# Substitutions in a minibinder against an Oxalobacter LuxR-related regulator

The target is a LuxR C-terminal-related transcriptional regulator from Oxalobacter, possibly a single domain of it: MQETLLLTSREKEILDLSMKGIGCKQIALHLGISTSTVKKHRSSLMDETGASSMVELVGRMTDEKK

The starting design is a 93-residue minibinder: SNLRAKISKKYKDEFEAIDKLKSLEEQAEKEMEVIKRIVKEYGLEDSPDVQAVVRAMEENPLDLDVMPLKDKNGNKLLEVDAGNGHFILEIDQ

This is the structural model for those sequences.
């Protein structure tokens, strides 16, 4: 059984890059936005998913792909 | 459980100022400098998690990631991650 996540397009991009092991600076470079903006989106991702950290969120999403 | 050394709230302000720099390379260099200062000031050198992060960030500075968080009790945290290691700091209030 899988939770339904309602992510903005930007949040999904940031989640996808985070799952590849890419940190805030490299995400900011890739998307052409500031690191502050990336961190705001990551915070929103954690709020929406209930994860306590990006490490936890990435680990959870990696396990779910199996 | 993760390391949760309590550090001065001034460091949160320092990391926020670093996030405003235009150069990502400069952000990484200044973040490493602040992290090394924290490690020395709070005596964290013997933690394996801290050692792993310090090694990783020196090898690949742009992989260093300092992320503000809150726990479920509302405590303000910083997660410091550098690819193959991470540790948590708590902001002292």
């Amino acid at each position: 059984m899988q939770e339904t996540l309602l992510l903005t397009s930007r949040e999904k991009e940031i989640l996808d890059l985070s799952m590849k092991g890419i940190g805030c600076k490299q995400i900011a470079l890739h998307l052409g936005i500031s690191t502050s903006t990336v961190k705001k989106h990551r915070s929103s991702l954690m709020d929406e998913t209930g994860a306590s950290s990006m490490v936890e969120l990435v680990g959870r999403m990696t396990d779910e792909k199996k | 459980s993760n390391l949760r050394a309590k550090i001065s709230k001034k460091y949160k302000d320092e990391f926020e100022a670093i996030d405003k720099l235009k150069s990502l390379e400069e952000q990484a260099e200044k973040e490493m400098e602040v992290i090394k200062r924290i490690v020395k000031e709070y005596g964290l050198e013997d933690s394996p998690d801290v050692q792993a992060v310090v090694r990783a960030m020196e090898e690949n500075p742009l992989d260093l990631d300092v992320m503000p968080l809150k726990d479920k009790n509302g405590n303000k945290l910083l997660e410091v991650d550098a690819g193959n290691g991470h540790f948590i700091l708590e902001i002292d209030q």

The target site comprises a helical patch around Cys24, Lys25 and Leu29, a stretch bearing Thr35, Ser36, Lys39, Arg42, Ser43 and Met46, and a loop leading through Ser52 and Ser53 to Met54 and Val55. At the start, binder Asp19, Glu31 and Asp65 form salt bridges with target Lys39, Lys25 and Arg42, respectively. All structures and outcomes described here are computed predictions, untested by experiment.

## A28S

With A28S, the binder is predicted to end up binding about as well as before. Ala28, in the binder's second helix, rests against target Lys25, whereas serine only grazes it. This small contact appears to tolerate a more polar side chain, and the starting design is retained.

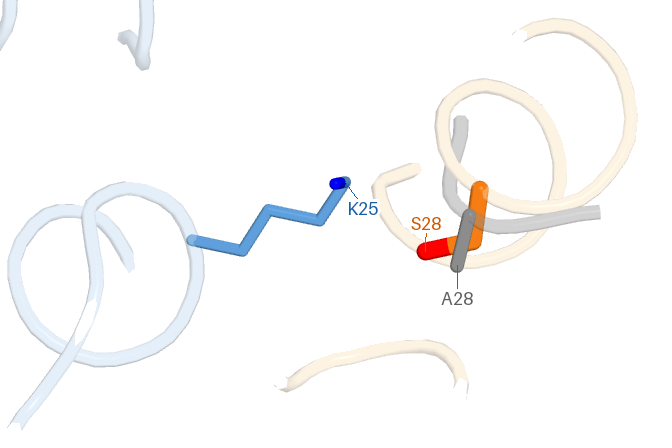
A28S beside target Lys25, with the old side chain in gray, the new one in orange and the target in blue. Throughout, dashed lines are the polar contacts of just the one model drawn; the discussion ignores those that don't recur across predictions.

## L69G

L69G, when compared with the best design so far, produces tighter predicted binding. Leu69, in the binder's first strand, lies against target Met46 and Ser53, while glycine only brushes Met46 and Ser52. In exchange, binder Lys70 gains a backbone hydrogen bond to target Ser52, and binder Glu79 settles against target Ser53 and Met54. Removing the side chain may let these neighbours approach the target more closely. L69G is carried forward.

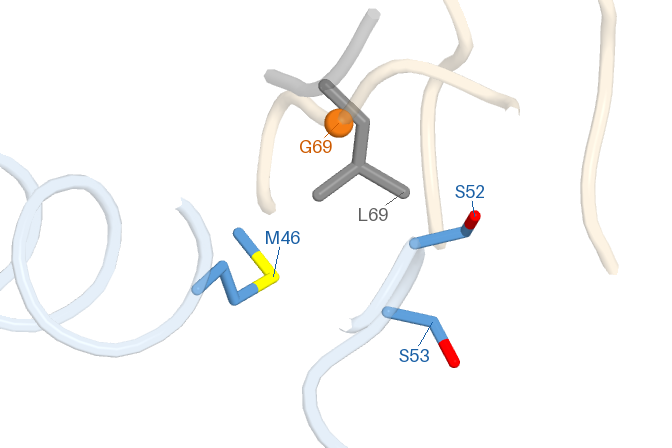
L69G with target Met46, Ser52 and Ser53.

## D63L

The D63L mutant shows essentially unchanged predicted binding. Neither aspartate nor leucine at this binder loop position makes a lasting contact with the target, which probably explains why trading a charge for a hydrophobic group matters little. The substitution is not kept.

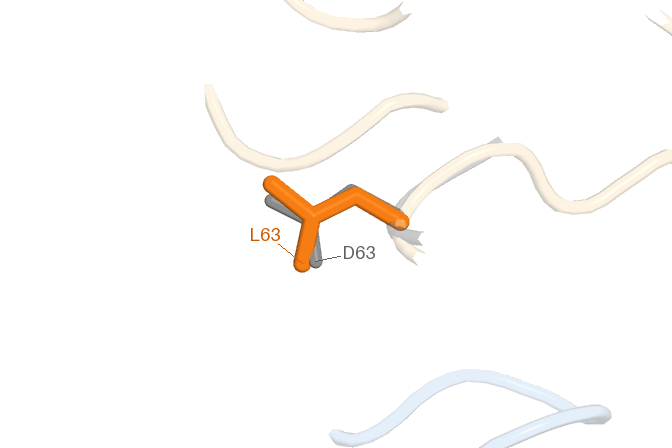
D63L, with no target residue near enough to draw.

## D19Y+L62K

As for D19Y+L62K, the binder is predicted to bind far worse. Asp19, in the binder's first helix, has a salt bridge to target Lys39 and a backbone hydrogen bond to target Ser36, while binder loop residue Leu62 skims target Lys25 and Gln26. The mutant cannot be placed reliably on the target. Tyrosine removes the charge that pairs with Lys39, and the new lysine may repel Lys25, but the effects cannot be separated. Both are discarded.

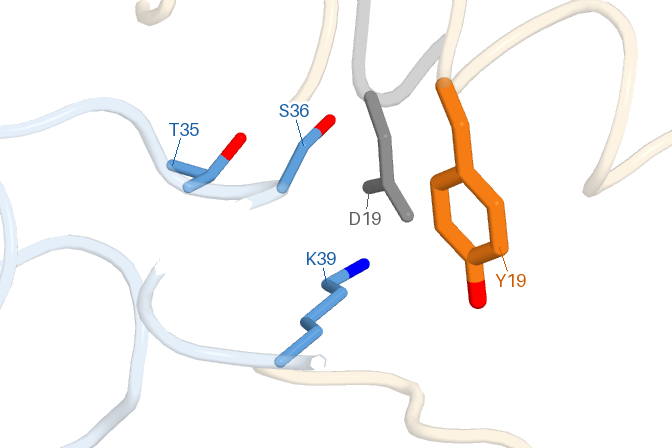
D19Y with target Thr35, Ser36 and Lys39.

## E79Y

Relative to the best design so far, E79Y produces looser modelled binding. Glu79, in the binder's second strand, lies against target Ser53 and Met54 and hydrogen-bonds to the backbone of Met54 and Val55. Tyrosine contacts Ser53 and Val55 but replaces those bonds with one to Ser53, and binder Met67 loses its packing against target Lys39 and Met46. A carboxylate probably suits the backbone amides at the start of a helix better than a bulky ring does. Glu79 stays.

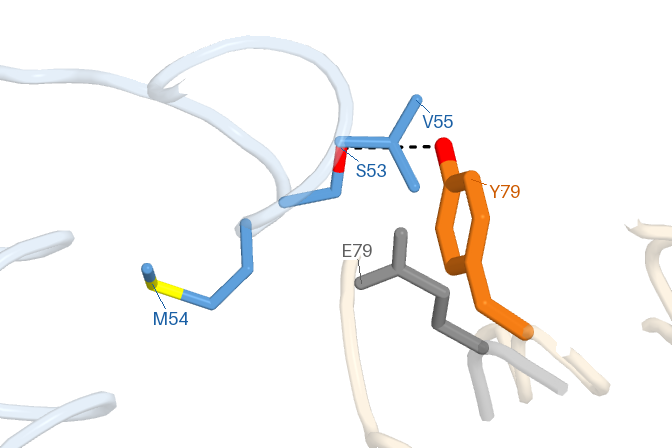
E79Y with target Ser53, Met54 and Val55.

## N2F+D81K

The N2F+D81K mutant shows better predicted binding. Binder position 2, in a loop, has no persistent target contact before or after. Position 81, in the second strand, exchanges a marginal contact with target Val55 for one with target Gly21. These contacts do not explain the gain, and neither substitution can be credited alone. Both are carried forward alongside L69G.

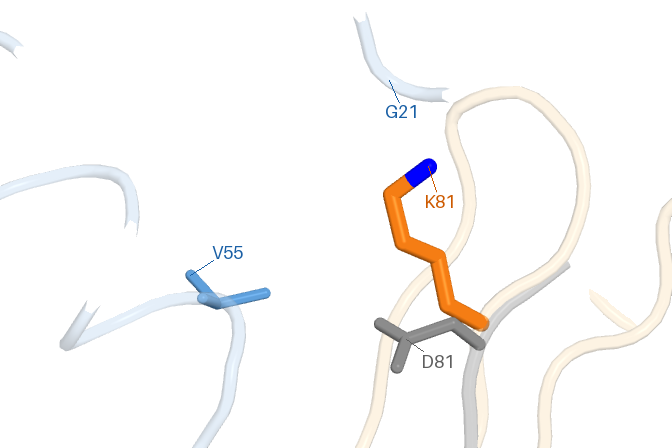
D81K with target Gly21 and Val55.

## A28S on the N2F+L69G+D81K background

With A28S on this background, the binder ends up with about the same predicted affinity. Serine now hydrogen-bonds to target Lys25, where alanine simply leans against it. The bond may merely replace one that water would otherwise supply. Ala28 is retained.

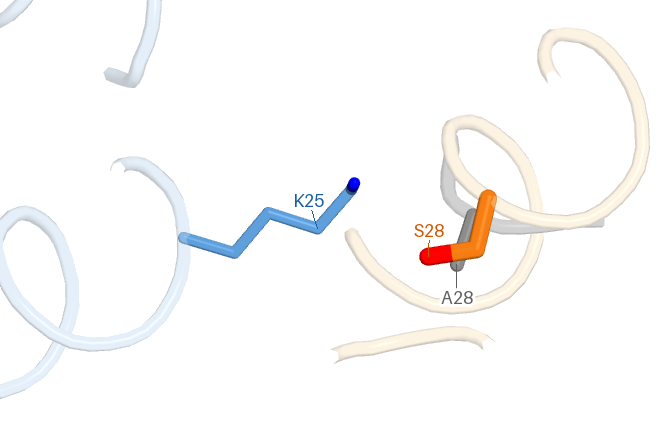
A28S with target Lys25.

## L24A+L64F

L24A+L64F, set against the best design so far, produces much looser predicted binding. Leu24, in the binder's second helix, covers target Lys25 and Leu29, but alanine reaches only Leu29. Binder loop position 64 keeps its backbone hydrogen bond to Lys25. Further away, binder Met67 loses target Ser43 and binder Glu79 loses packing against target Ser53 and Met54, although new contacts form with target Gln26, Thr35 and Val55. Reduced hydrophobic cover, the larger ring or both may shift the binder. Neither is kept.

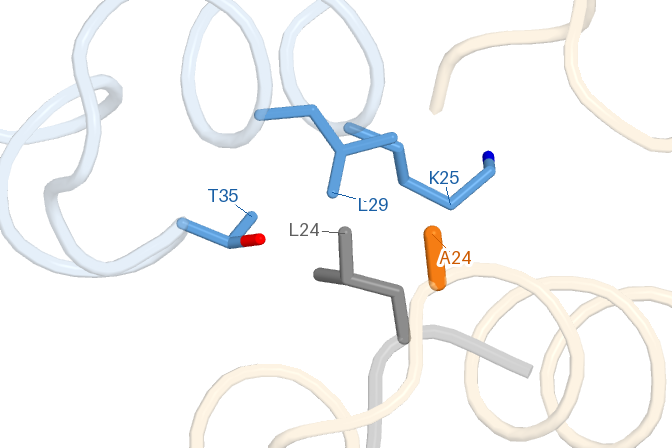
L24A with target Lys25, Leu29 and Thr35.

## Q27D+K81Q

The Q27D+K81Q mutant shows far poorer computed binding. Gln27, in the binder's second helix, hydrogen-bonds to target Thr35, whereas binder Lys81 scarcely reaches target Gly21. No dependable bound arrangement emerges for the mutant. Aspartate is shorter than glutamine and lacks its donor group, so it may fail to engage Thr35, though K81Q could also contribute. The pair is dropped.

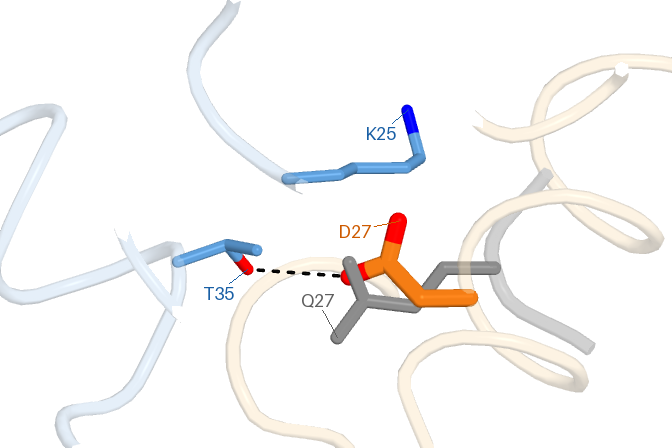
Q27D with target Lys25 and Thr35.

## L24D+E79L

As for L24D+E79L, the binder is expected to bind far worse. Its position on the target becomes uncertain, leaving only the earlier contacts to interpret. Aspartate puts a charge where binder Leu24 meets target Leu29 and Lys25, and a leucine side chain cannot make the hydrogen bonds from binder Glu79 to the target backbone at Met54 and Val55. Either mismatch could be responsible, and neither substitution is kept.

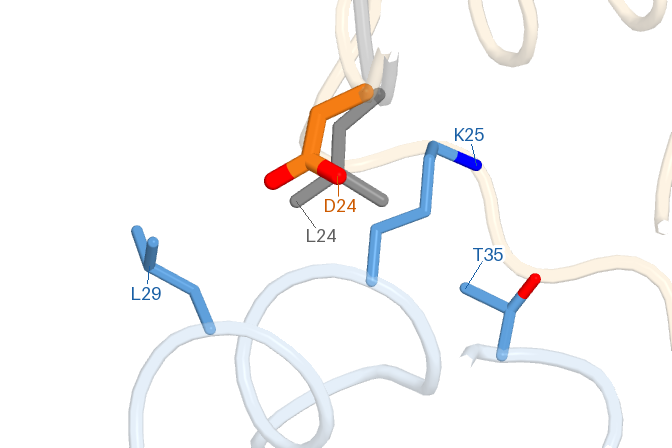
L24D, overlaid on the earlier design's pose, with target Lys25, Leu29 and Thr35.

## L64Y+L77K

Compared with the best design so far, L64Y+L77K produces much weaker predicted binding. Tyrosine at binder position 64 loses the backbone hydrogen bond to target Lys25, and lysine at position 77, in the second strand, gives up a faint contact with target Ser52. Packing also disappears between binder Met67 and target Ser43, and between binder Glu79 and target Met54. The ring may displace the loop, but its effect is not isolated. Both leucines stay.

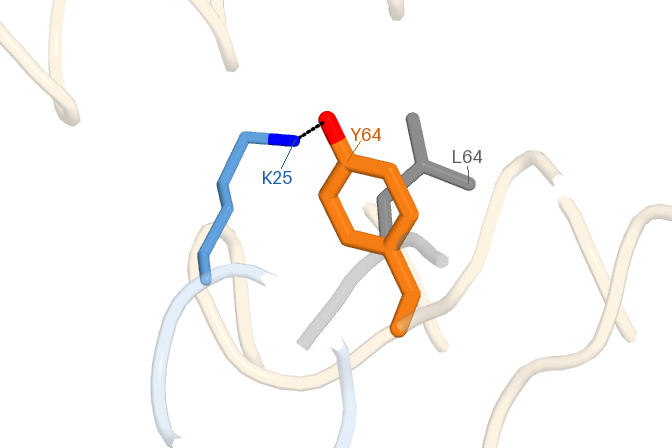
L64Y with target Lys25.

## D19N

The D19N mutant shows far poorer predicted binding. Asparagine is nearly the same shape as aspartate but neutral, and it offers target Lys39 a hydrogen bond in place of a salt bridge. The backbone bond to target Ser36 goes, binder Val66 loses its backbone bond to Lys39, and binder Met67 parts from target Lys39 and Ser43. New hydrogen bonds at target Ser52 and Ser53 do not compensate. This single substitution suggests that the negative charge holds Lys39 where several binder residues can meet it. Asp19 is retained.

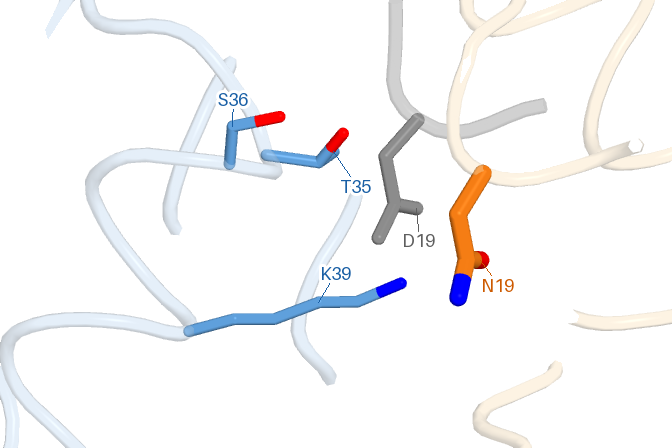
D19N with target Thr35, Ser36 and Lys39.

## S47R+D63K

With S47R+D63K, the binder is predicted to end up binding worse. Neither binder loop position touches the target consistently, before or after, and binder Lys81 even gains contact with target Val55, so the contacts leave the decline unexplained. Positive charge at these particular positions might be unfavorable against a basic site. The pair is set aside.

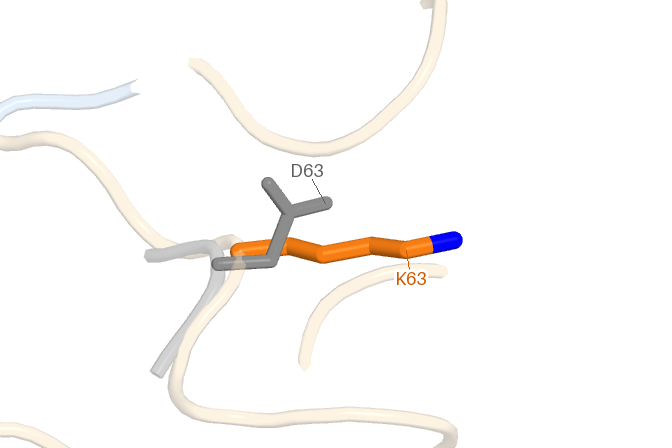
D63K, with no target residue close enough to appear.

## D19K+M67F

D19K+M67F, when compared with the best design so far, produces far looser modelled binding. No trustworthy complex is obtained. Lysine reverses the binder charge facing target Lys39, while phenylalanine puts a rigid ring where the flexible Met67, in the binder's first strand, fits among target Lys39, Arg42, Ser43 and Met46. Given D19N, the reversal could suffice, so the cost of M67F remains unknown. Neither is adopted.

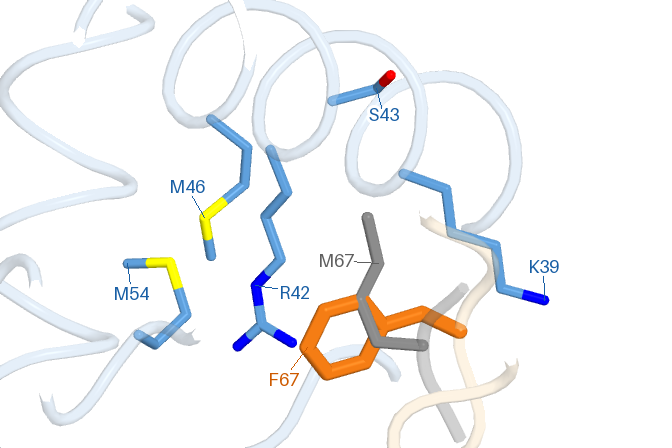
M67F with target Lys39, Arg42, Ser43, Met46 and Met54.

## V66R+G69L

The V66R+G69L mutant shows poorer predicted binding. In the binder's first strand, Arg66 brings a like charge close to target Lys39, where valine makes a backbone hydrogen bond. Restored Leu69 again meets target Met46 and Ser53, and the bond from binder Lys70 to target Ser52 disappears, mirroring L69G. Binder Pro68 gains packing against Lys39, but binder Asp19 and Leu24 lose theirs against target Lys39 and Lys25, respectively. Both substitutions plausibly contribute, and neither is kept.

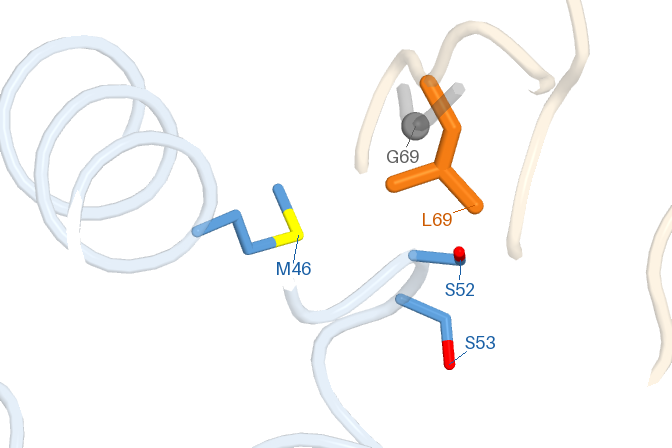
G69L with target Met46, Ser52 and Ser53.

## D19Q+Q27A

As for D19Q+Q27A, the binder is predicted to bind far worse, and its placement is unresolved. Glutamine at binder position 19 cannot form the salt bridge to target Lys39, and alanine at 27 has no polar group for target Thr35. The first loss may be enough, judging from D19N. Both substitutions are rejected.

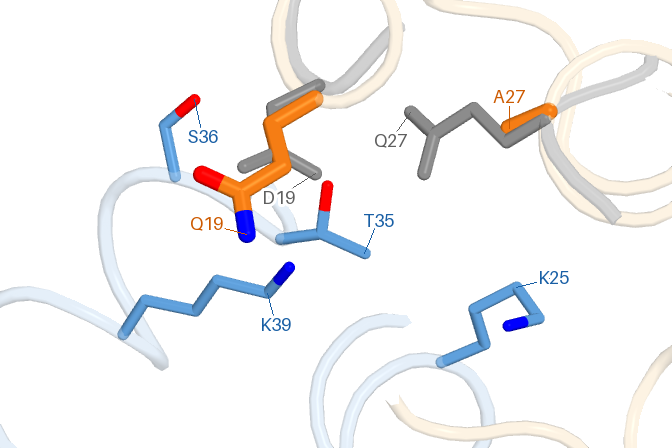
D19Q+Q27A, overlaid on the earlier design's pose, with target Lys25, Thr35, Ser36 and Lys39.

## N2F+L69G+D81K and the target's preferences

The best design overall carries N2F+L69G+D81K and is predicted to bind far better than the starting design: SFLRAKISKKYKDEFEAIDKLKSLEEQAEKEMEVIKRIVKEYGLEDSPDVQAVVRAMEENPLDLDVMPGKDKNGNKLLEVKAGNGHFILEIDQ

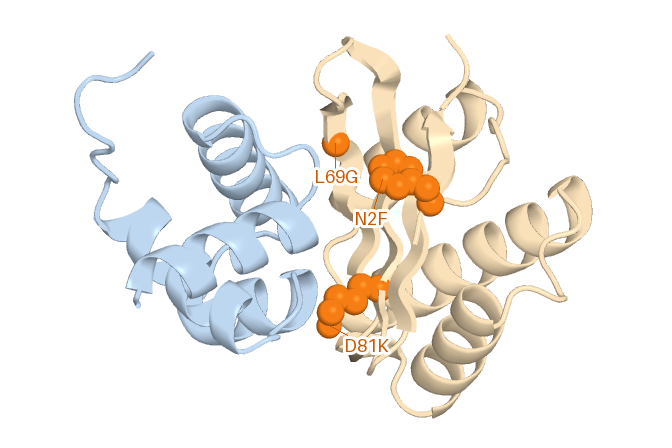
The whole complex, with the target in pale blue, the binder in pale orange and the N2F+L69G+D81K positions as orange spheres.

The predictions favor a binder that answers the target's basic residues with carboxylates. The clearest case is binder Asp19 against target Lys39, where even the corresponding amide falls well short. Binder Glu31 and Asp65 keep their salt bridges to target Lys25 and Arg42, and binder His86 its contact with target Val55, although none of the three is varied. At binder position 79, glutamate is preferred to tyrosine for meeting the target backbone at Met54 and Val55.

Around these anchors, the favored binder has hydrophobic Leu24 over target Lys25 and Leu29, polar Gln27 reaching target Thr35, flexible Met67 along the target helix from Lys39 to Met46, and backbone bonds from Leu64 and Val66 to the two target lysines. Evidence for these comes only from paired substitutions. Glycine is favored over leucine at binder position 69, position 28 accepts alanine or serine, and Phe2 with Lys81 helps for reasons that remain unclear.

The predictions argue against neutralizing or reversing binder Asp19 and, more tentatively, against a cation beside target Lys39, aromatic rings at binder position 64, and shorter side chains at binder positions 24 and 27.